Side-chain substitutions in a minibinder against UPF0122 protein DV520_01540

A lone tyrosine lies among leucines, threonines and charged side chains at the largely helical binding site on UPF0122 protein DV520_01540 from Eubacteriales. All structures and binding outcomes described here are computed predictions, not measurements.

Target sequence: MKNQAYRMAMLYDFYGDLLTPRQKEFYDLYYNDDLSLAEIAENYDITRQGVRDIIVRAEKTLEDIEEKTGLIQRYHRTRATTAALRSLCSQLQALNQARFMDRELDDLGRQLSDAIDDLERE

Starting 69-residue minibinder: RRREERRERLLKYRRKLAQELRDPEIADIAFEILVRIIDDSDDDDDDDDDEFTEEQFDKVIKFFKRFFR

A model of the two together, with the target as the first chain:
Amino acid sequence: MKNQAYRMAMLYDFYGDLLTPRQKEFYDLYYNDDLSLAEIAENYDITRQGVRDIIVRAEKTLEDIEEKTGLIQRYHRTRATTAALRSLCSQLQALNQARFMDRELDDLGRQLSDAIDDLERE
Amino acid sequence: RRREERRERLLKYRRKLAQELRDPEIADIAFEILVRIIDDSDDDDDDDDDEFTEEQFDKVIKFFKRFFR
């Protein structure tokens, strides 16, 4: 379901600063700036295979860090939970609109929505 | 001899990680990542080993304090 390029960009966003300078630069050019292996190789006057070897090693390092820390998995789990909370909040607001039209319940629903927004900002 | 110096240096960093990161499980993970990053740095360890290793340690500490307090 998720695009592999999106996943590799997420790894960089979380862990990219832990890569060596050469790994960080090539990984960023390839996954975030969409340069081809050939373009990177030409710009740095090395072989296309050399560029690929550096990027593949960077990929393995980033994946190993995620396997050990689980920070991206935790991020996605948190967002899934807040999405479920937003859905429940919307259902409560819709029920109030359909049955009670109570202003205090409407205010409470808004406060819940604001609290969910604050949680995601952390 | 050089292997022993590296081992002593890594043990020093492991101790510092345990001091800076309260959770021993998190400190162990941080140490494993530090070793991985050092290994990725093209293991010609003859030049500026203490300076380079200290730089990598600072990156790992900063990363873990940001995400694990």

Substitutions are always in the binder, and each mutant is compared with the incumbent, the best design so far.

With the starting design as the baseline, Glu32Ser/Arg36Pro/Phe63Tyr sharply lowers predicted affinity. Ser32 still meets target Lys68, and Tyr63 in helix 3 adds a hydrogen bond to the backbone of target Phe14. Pro36, however, gives up arginine's hydrogen bond to target Thr61 and salt bridge with Asp64, and may distort helix 2.

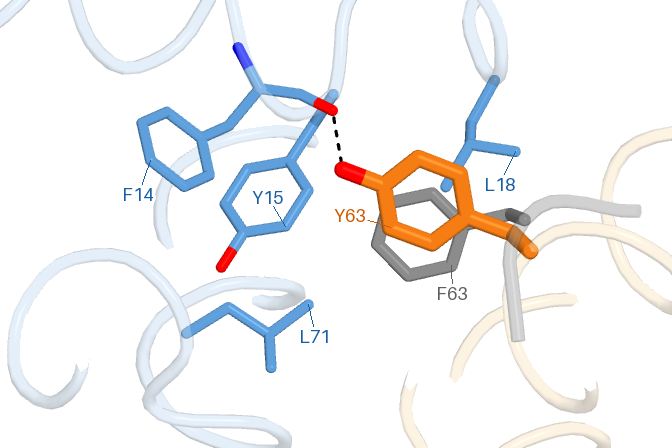
Phe63Tyr near target Phe14, Tyr15, Leu18 and Leu71, with the old side chain gray, the new one orange and target residues blue. Only one of the repeated predictions is pictured each time, with dashes for its possible hydrogen bonds; only those that persist from model to model count as bonds in the text.

The Glu32Gln/Asp44Glu/Phe67Asn mutant is predicted to engage the target more strongly, and becomes the incumbent. Gln32 and Asn67 preserve their predecessors' contacts. Whereas Asp44 has no stable partner, Glu44 in helix 2 hydrogen-bonds to target Thr20 and lies against Arg22. Its extra methylene plausibly supplies the reach, though this substitution is not isolated.

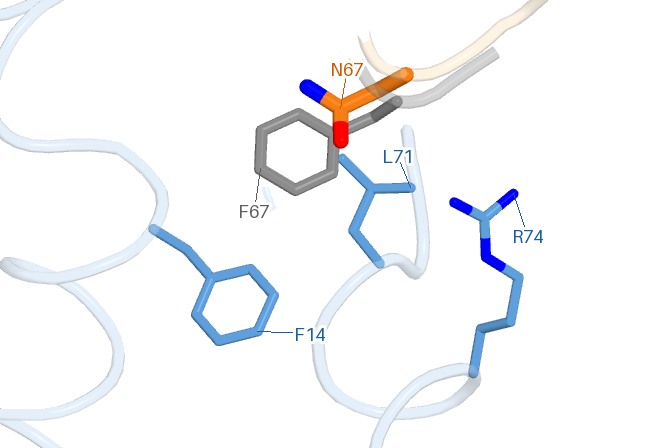
Phe67Asn near target Phe14, Leu71 and Arg74.

The effect of Arg36Asn/Val60Tyr/Asn67Tyr on modelled binding is strongly detrimental. Asn36 hydrogen-bonds to target Asp64 but loses the salt bridge and the bonds to Lys60 and Thr61. In helix 3, Tyr60 makes fuller contact with target Leu18, while Tyr67 loses the backbone hydrogen bond with target Arg74.

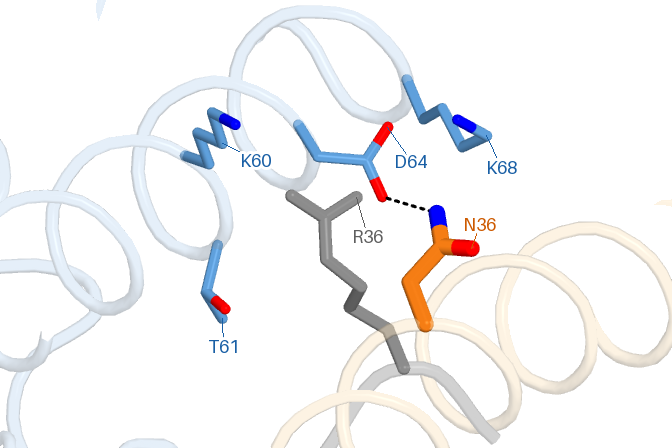
Arg36Asn near target Lys60, Thr61, Asp64 and Lys68.

Relative to the incumbent, Gln32Ala/Arg36Lys/Phe68Val greatly lowers predicted affinity. Lys36 keeps the positive charge but not arginine's salt bridge or hydrogen bonds, suggesting that the branched guanidinium group matters. In the terminal loop, Val68 only grazes target Leu71, where phenylalanine covers both Thr69 and Leu71.

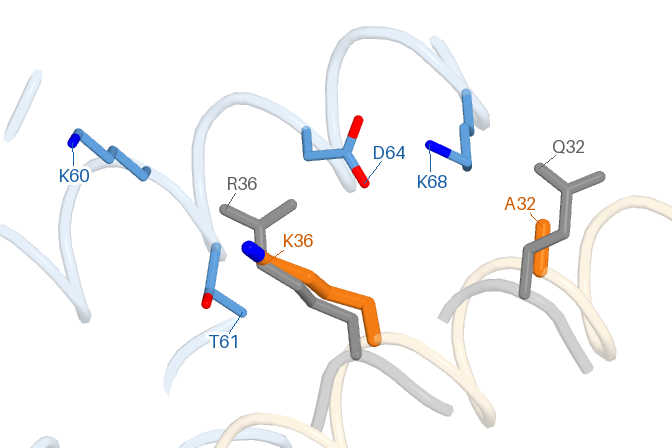
Arg36Lys and Gln32Ala near target Lys60, Thr61, Asp64 and Lys68.

The Ile29Ser/Ile33Lys/Phe68Gly mutant is expected to bind far less strongly than the incumbent. It cannot be placed reliably, so its contacts are unknown. Removing hydrophobic side chains that rest on target Ile65, Lys68, Thr69 and Leu71 probably undermines this end of the interface.

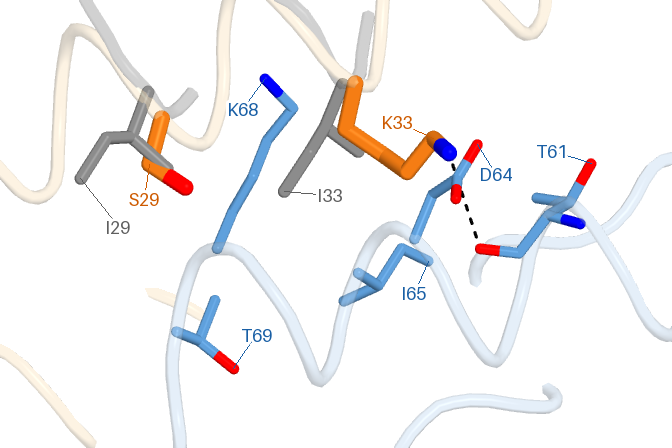
Ile33Lys and Ile29Ser near target Ile65, Lys68 and Thr69.

The computed effect of Lys12Glu/Gln32Glu/Asp46Tyr is neutral, and the incumbent stays. Neither position 12 in helix 1 nor loop position 46 engages the target consistently, before or after, and Glu32 still rests on target Lys68. Contacts with target Arg22 and Arg74 lapse without evident net cost.

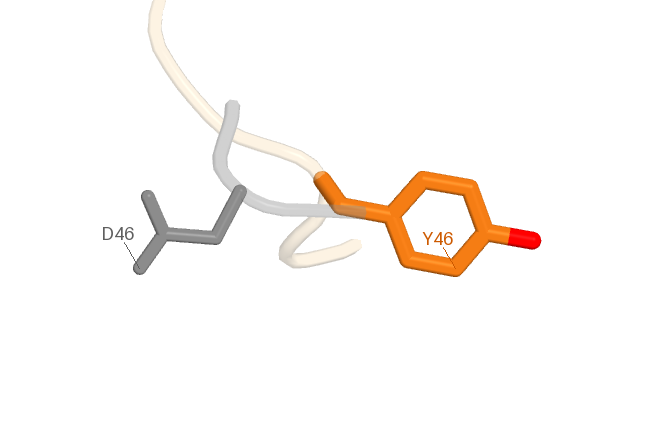
Asp46Tyr, with no target residue near enough to draw.

Against the incumbent, Ile33Ala/Ile37Ala/Phe68Leu lowers predicted affinity substantially. No dependable binding geometry emerges. The two helix 2 isoleucines normally contact target Ile65 and Leu18, and alanine is presumably too small to cover those nonpolar surfaces, although losing the Phe68 ring may also contribute.

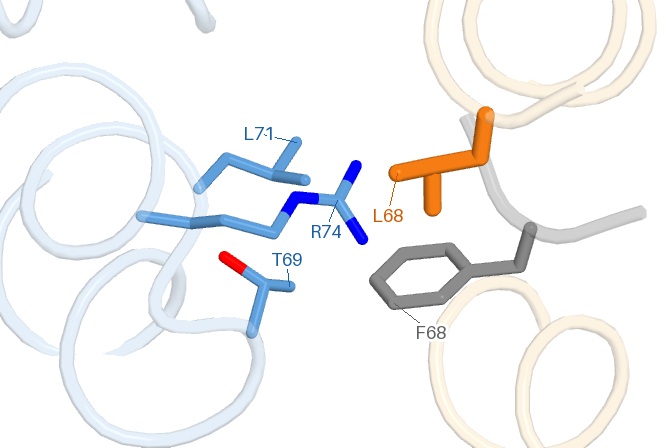
Phe68Leu near target Thr69, Leu71 and Arg74.

The Asp40His/Glu44Gln/Lys59Leu mutant is modelled as engaging the target much more weakly. Asp40 in helix 2 forms a salt bridge with target Arg57 and hydrogen bonds to Gln23 and Thr61, whereas His40 bonds to target Asp64. Gln44 releases target Thr20 and Arg22. Removing two carboxylates near target arginines is a likely cause.

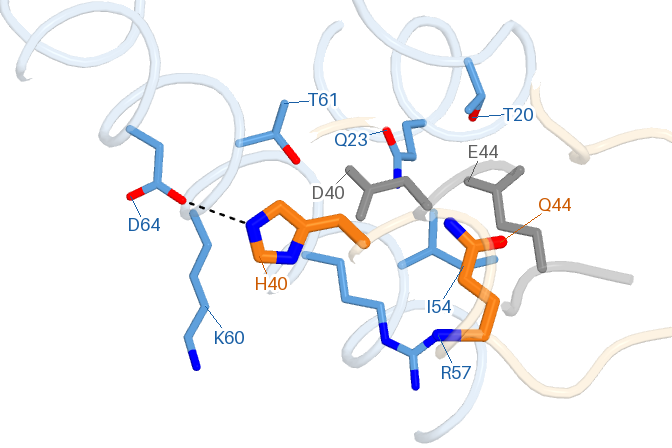
Asp40His and Glu44Gln near target Thr20, Gln23, Arg57 and Asp64.

The effect of Ile33Trp/Ile37Leu/Gln56Met on predicted binding is severely detrimental. Trp33 and Leu37 touch more of the target, around Leu18, than the isoleucines do, but binder Ile29 and Gln32 leave target Lys68. The bulky indole may gain its contacts by displacing its neighbors.

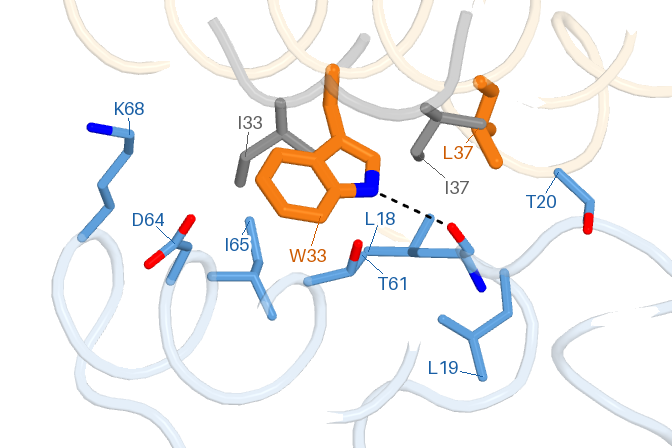
Ile33Trp and Ile37Leu near target Leu18, Thr20, Ile65 and Lys68.

With the incumbent as the baseline, Arg2Ser/Asp46Tyr/Phe63Leu raises predicted affinity, and all three substitutions are carried forward. Tyr46 now lies against target Thr20 and Pro21 and hydrogen-bonds to the Arg22 backbone. Leu63 keeps target Tyr15 and Leu71 but releases Leu18, binder Lys59 gains a bond to the backbone of target Asp17, and position 2 remains unengaged. Since Asp46Tyr also occurs in a neutral mutant, any benefit from it appears to depend on context.

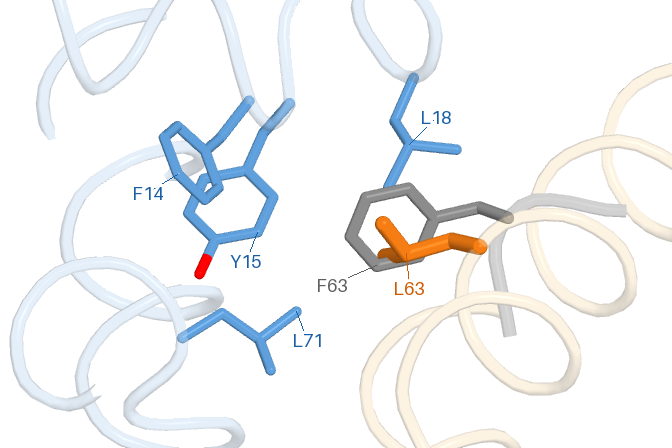
Phe63Leu near target Phe14, Tyr15, Leu18 and Leu71.

The Leu17Phe/Arg36Glu/Asp43Arg mutant is predicted to bind less strongly than the new incumbent. Glu36 pairs with target Lys60 but puts a negative charge beside Asp64. Target Arg57 loses its salt bridges to binder positions 40 and 43, so poorer charge matching is a reasonable explanation. Position 17 stays outside the interface.

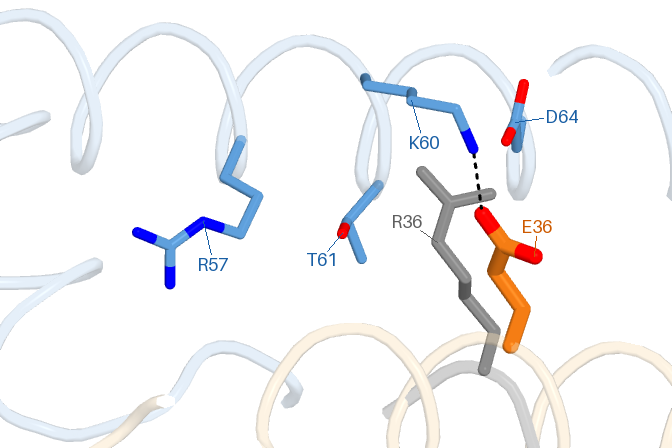
Arg36Glu near target Arg57, Lys60, Thr61 and Asp64.

The modelled effect of Arg36Gln/Asp40Arg/Phe68Leu is highly unfavorable. Leu68 retains phenylalanine's partners, but neutral Gln36 and positive Arg40 cannot reproduce the salt bridges with target Asp64 and Arg57. The binder repositions, and its Glu44 separates from target Thr20.

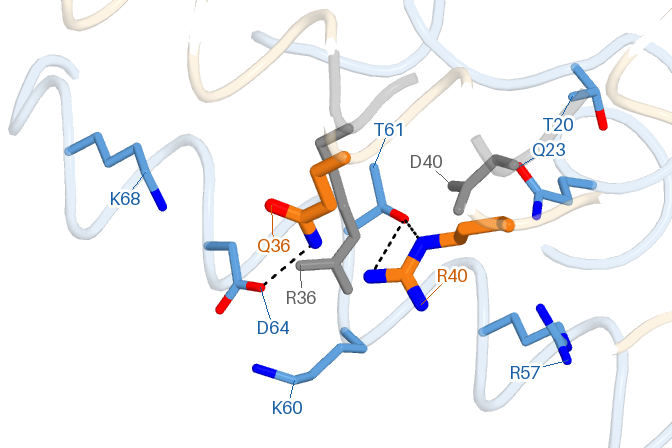
Asp40Arg and Arg36Gln near target Gln23, Arg57, Thr61 and Asp64.

Compared with the incumbent, Ile29Val/Arg36Lys/Asp39His lowers computed affinity. Val29 still meets target Lys68, and His39 gives up only a glancing contact with target Arg57. Lys36 touches target Thr61 without bonding to it or to Asp64, again suggesting that charge alone is insufficient.

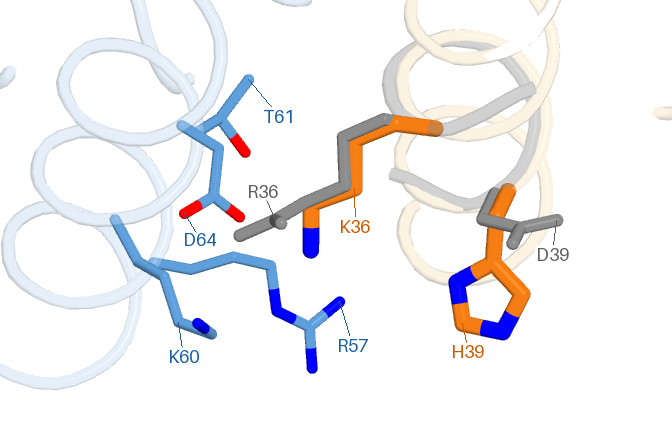
Arg36Lys and Asp39His near target Arg57, Lys60, Thr61 and Asp64.

The Ile29Lys/Arg36Glu/Leu63Lys mutant is expected to engage the target far more weakly. Its placement is too uncertain to assign contacts. In the incumbent's geometry, Lys29 and Glu36 would face like charges on target Lys68 and Asp64, and Lys63 would bring a charge against target Tyr15 and Leu71.

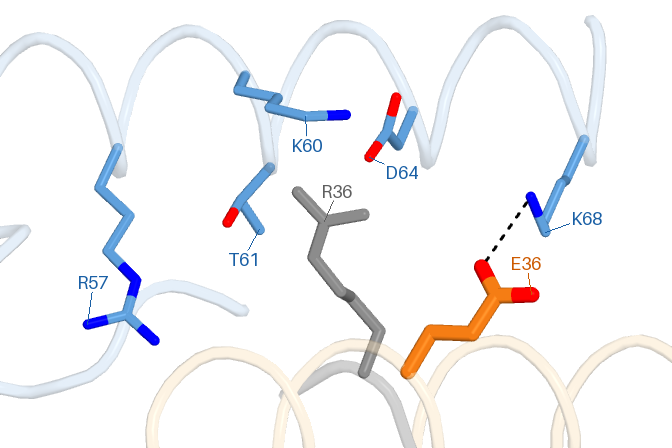
Arg36Glu near target Lys60, Thr61, Asp64 and Lys68.

The effect of Asp40Asn/Asp43Ala/Lys59Ile on predicted binding is strongly detrimental. Both salt bridges to target Arg57 disappear, and binder Arg36 leaves target Thr61. Ile59 trades a hydrogen bond for packing against target Asp17 and Leu18. Asn40 still forms hydrogen bonds, which points to lost charge as a possible cause.

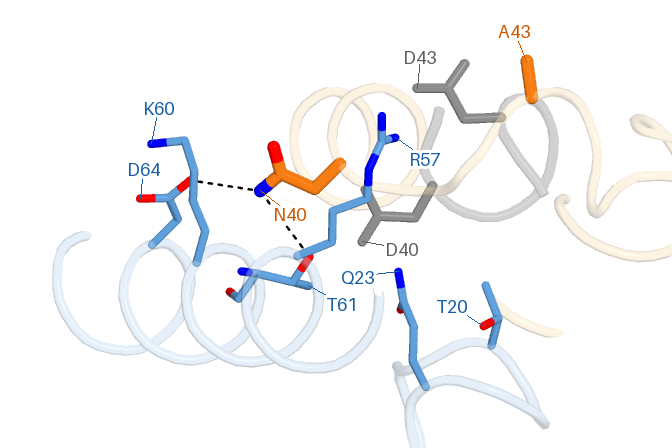
Asp40Asn and Asp43Ala near target Gln23, Arg57, Thr61 and Asp64.

Relative to the incumbent, Gln32Glu/Asp40Asn/Phe68Leu sharply lowers modelled affinity. Glu32 gains a salt bridge with target Lys68, but Asn40 lacks the one with target Arg57. Leu68 loses target Thr69, and binder Arg36 loses target Thr61. The new ion pair apparently cannot offset these losses.

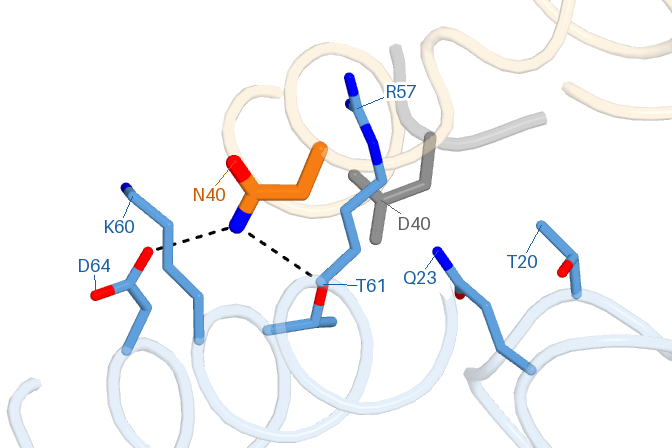
Asp40Asn near target Gln23, Arg57 and Thr61.

The Gln32Glu/Ile33Leu/Glu44Gln mutant is predicted to bind much less strongly than the incumbent. Glu32 again pairs with target Lys68, while Leu33 keeps only target Ile65. Gln44 loses its bond to target Thr20, and binder Arg36 detaches from target Thr61. New contacts from binder Tyr46, Asp47 and Asp50 seem not to compensate.

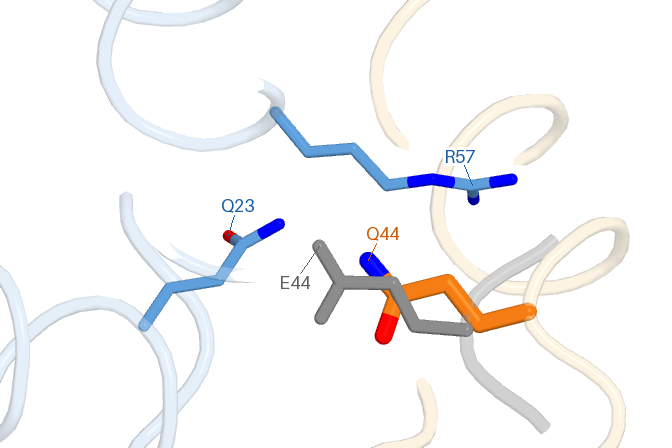
Glu44Gln near target Gln23 and Arg57, with the old binder superposed on the new pose.

The computed effect of Ile33Val/Arg36Lys/Asp40Phe is severely detrimental. Val33 preserves isoleucine's contacts, but Lys36 and Phe40 merely rest against target Asp64 and Thr61, without the former salt bridges and hydrogen bonds. The binder shifts and loses contacts at target Thr20 and Pro21, suggesting that those bonds hold helix 2 in register.

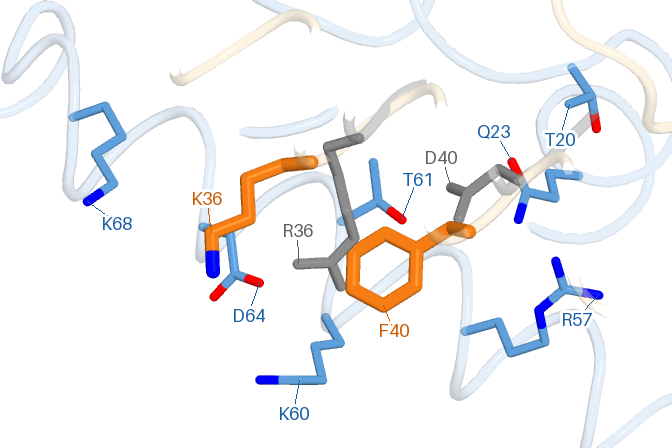
Asp40Phe and Arg36Lys near target Gln23, Arg57, Thr61 and Asp64.

The best design overall carries Arg2Ser/Glu32Gln/Asp44Glu/Asp46Tyr/Phe63Leu/Phe67Asn. It is predicted to bind far better than the starting design, through a confidently modelled interface.

Final sequence: RSREERRERLLKYRRKLAQELRDPEIADIAFQILVRIIDDSDDEDYDDDDEFTEEQFDKVIKLFKRNFR

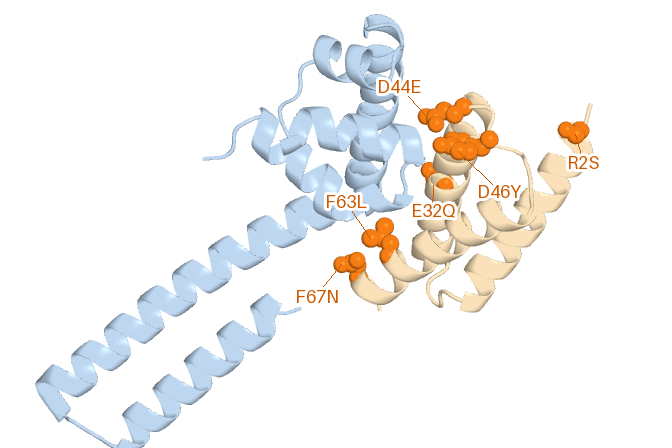
The final complex, with the target pale blue, the binder pale orange and side chains that differ from the start as orange spheres.

Because substitutions always come in groups, preferences at single positions are inferences. The predictions most consistently favor complementary charges along binder helix 2: arginine at 36 for target Thr61 and Asp64, and aspartate at 40 for target Gln23, Arg57 and Thr61. Binder Asp43 also pairs with target Arg57, while Glu44 and Tyr46 extend the interface around target Thr20.

The predictions also favor closely fitted hydrophobic side chains, with binder Ile29, Ile33 and Ile37 against target Lys68, Ile65 and Leu18, and binder Leu63, Phe64 and Phe68 against target Tyr15, Thr69 and Leu71. Binder position 32 accepts glutamine or glutamate, and 67 accepts asparagine. The models argue against replacing Arg36, even with lysine, against neutralizing or reversing the acids at 40, 43 and 44, and against reshaping Ile33, shrinking Phe68 or placing charge in the hydrophobic face.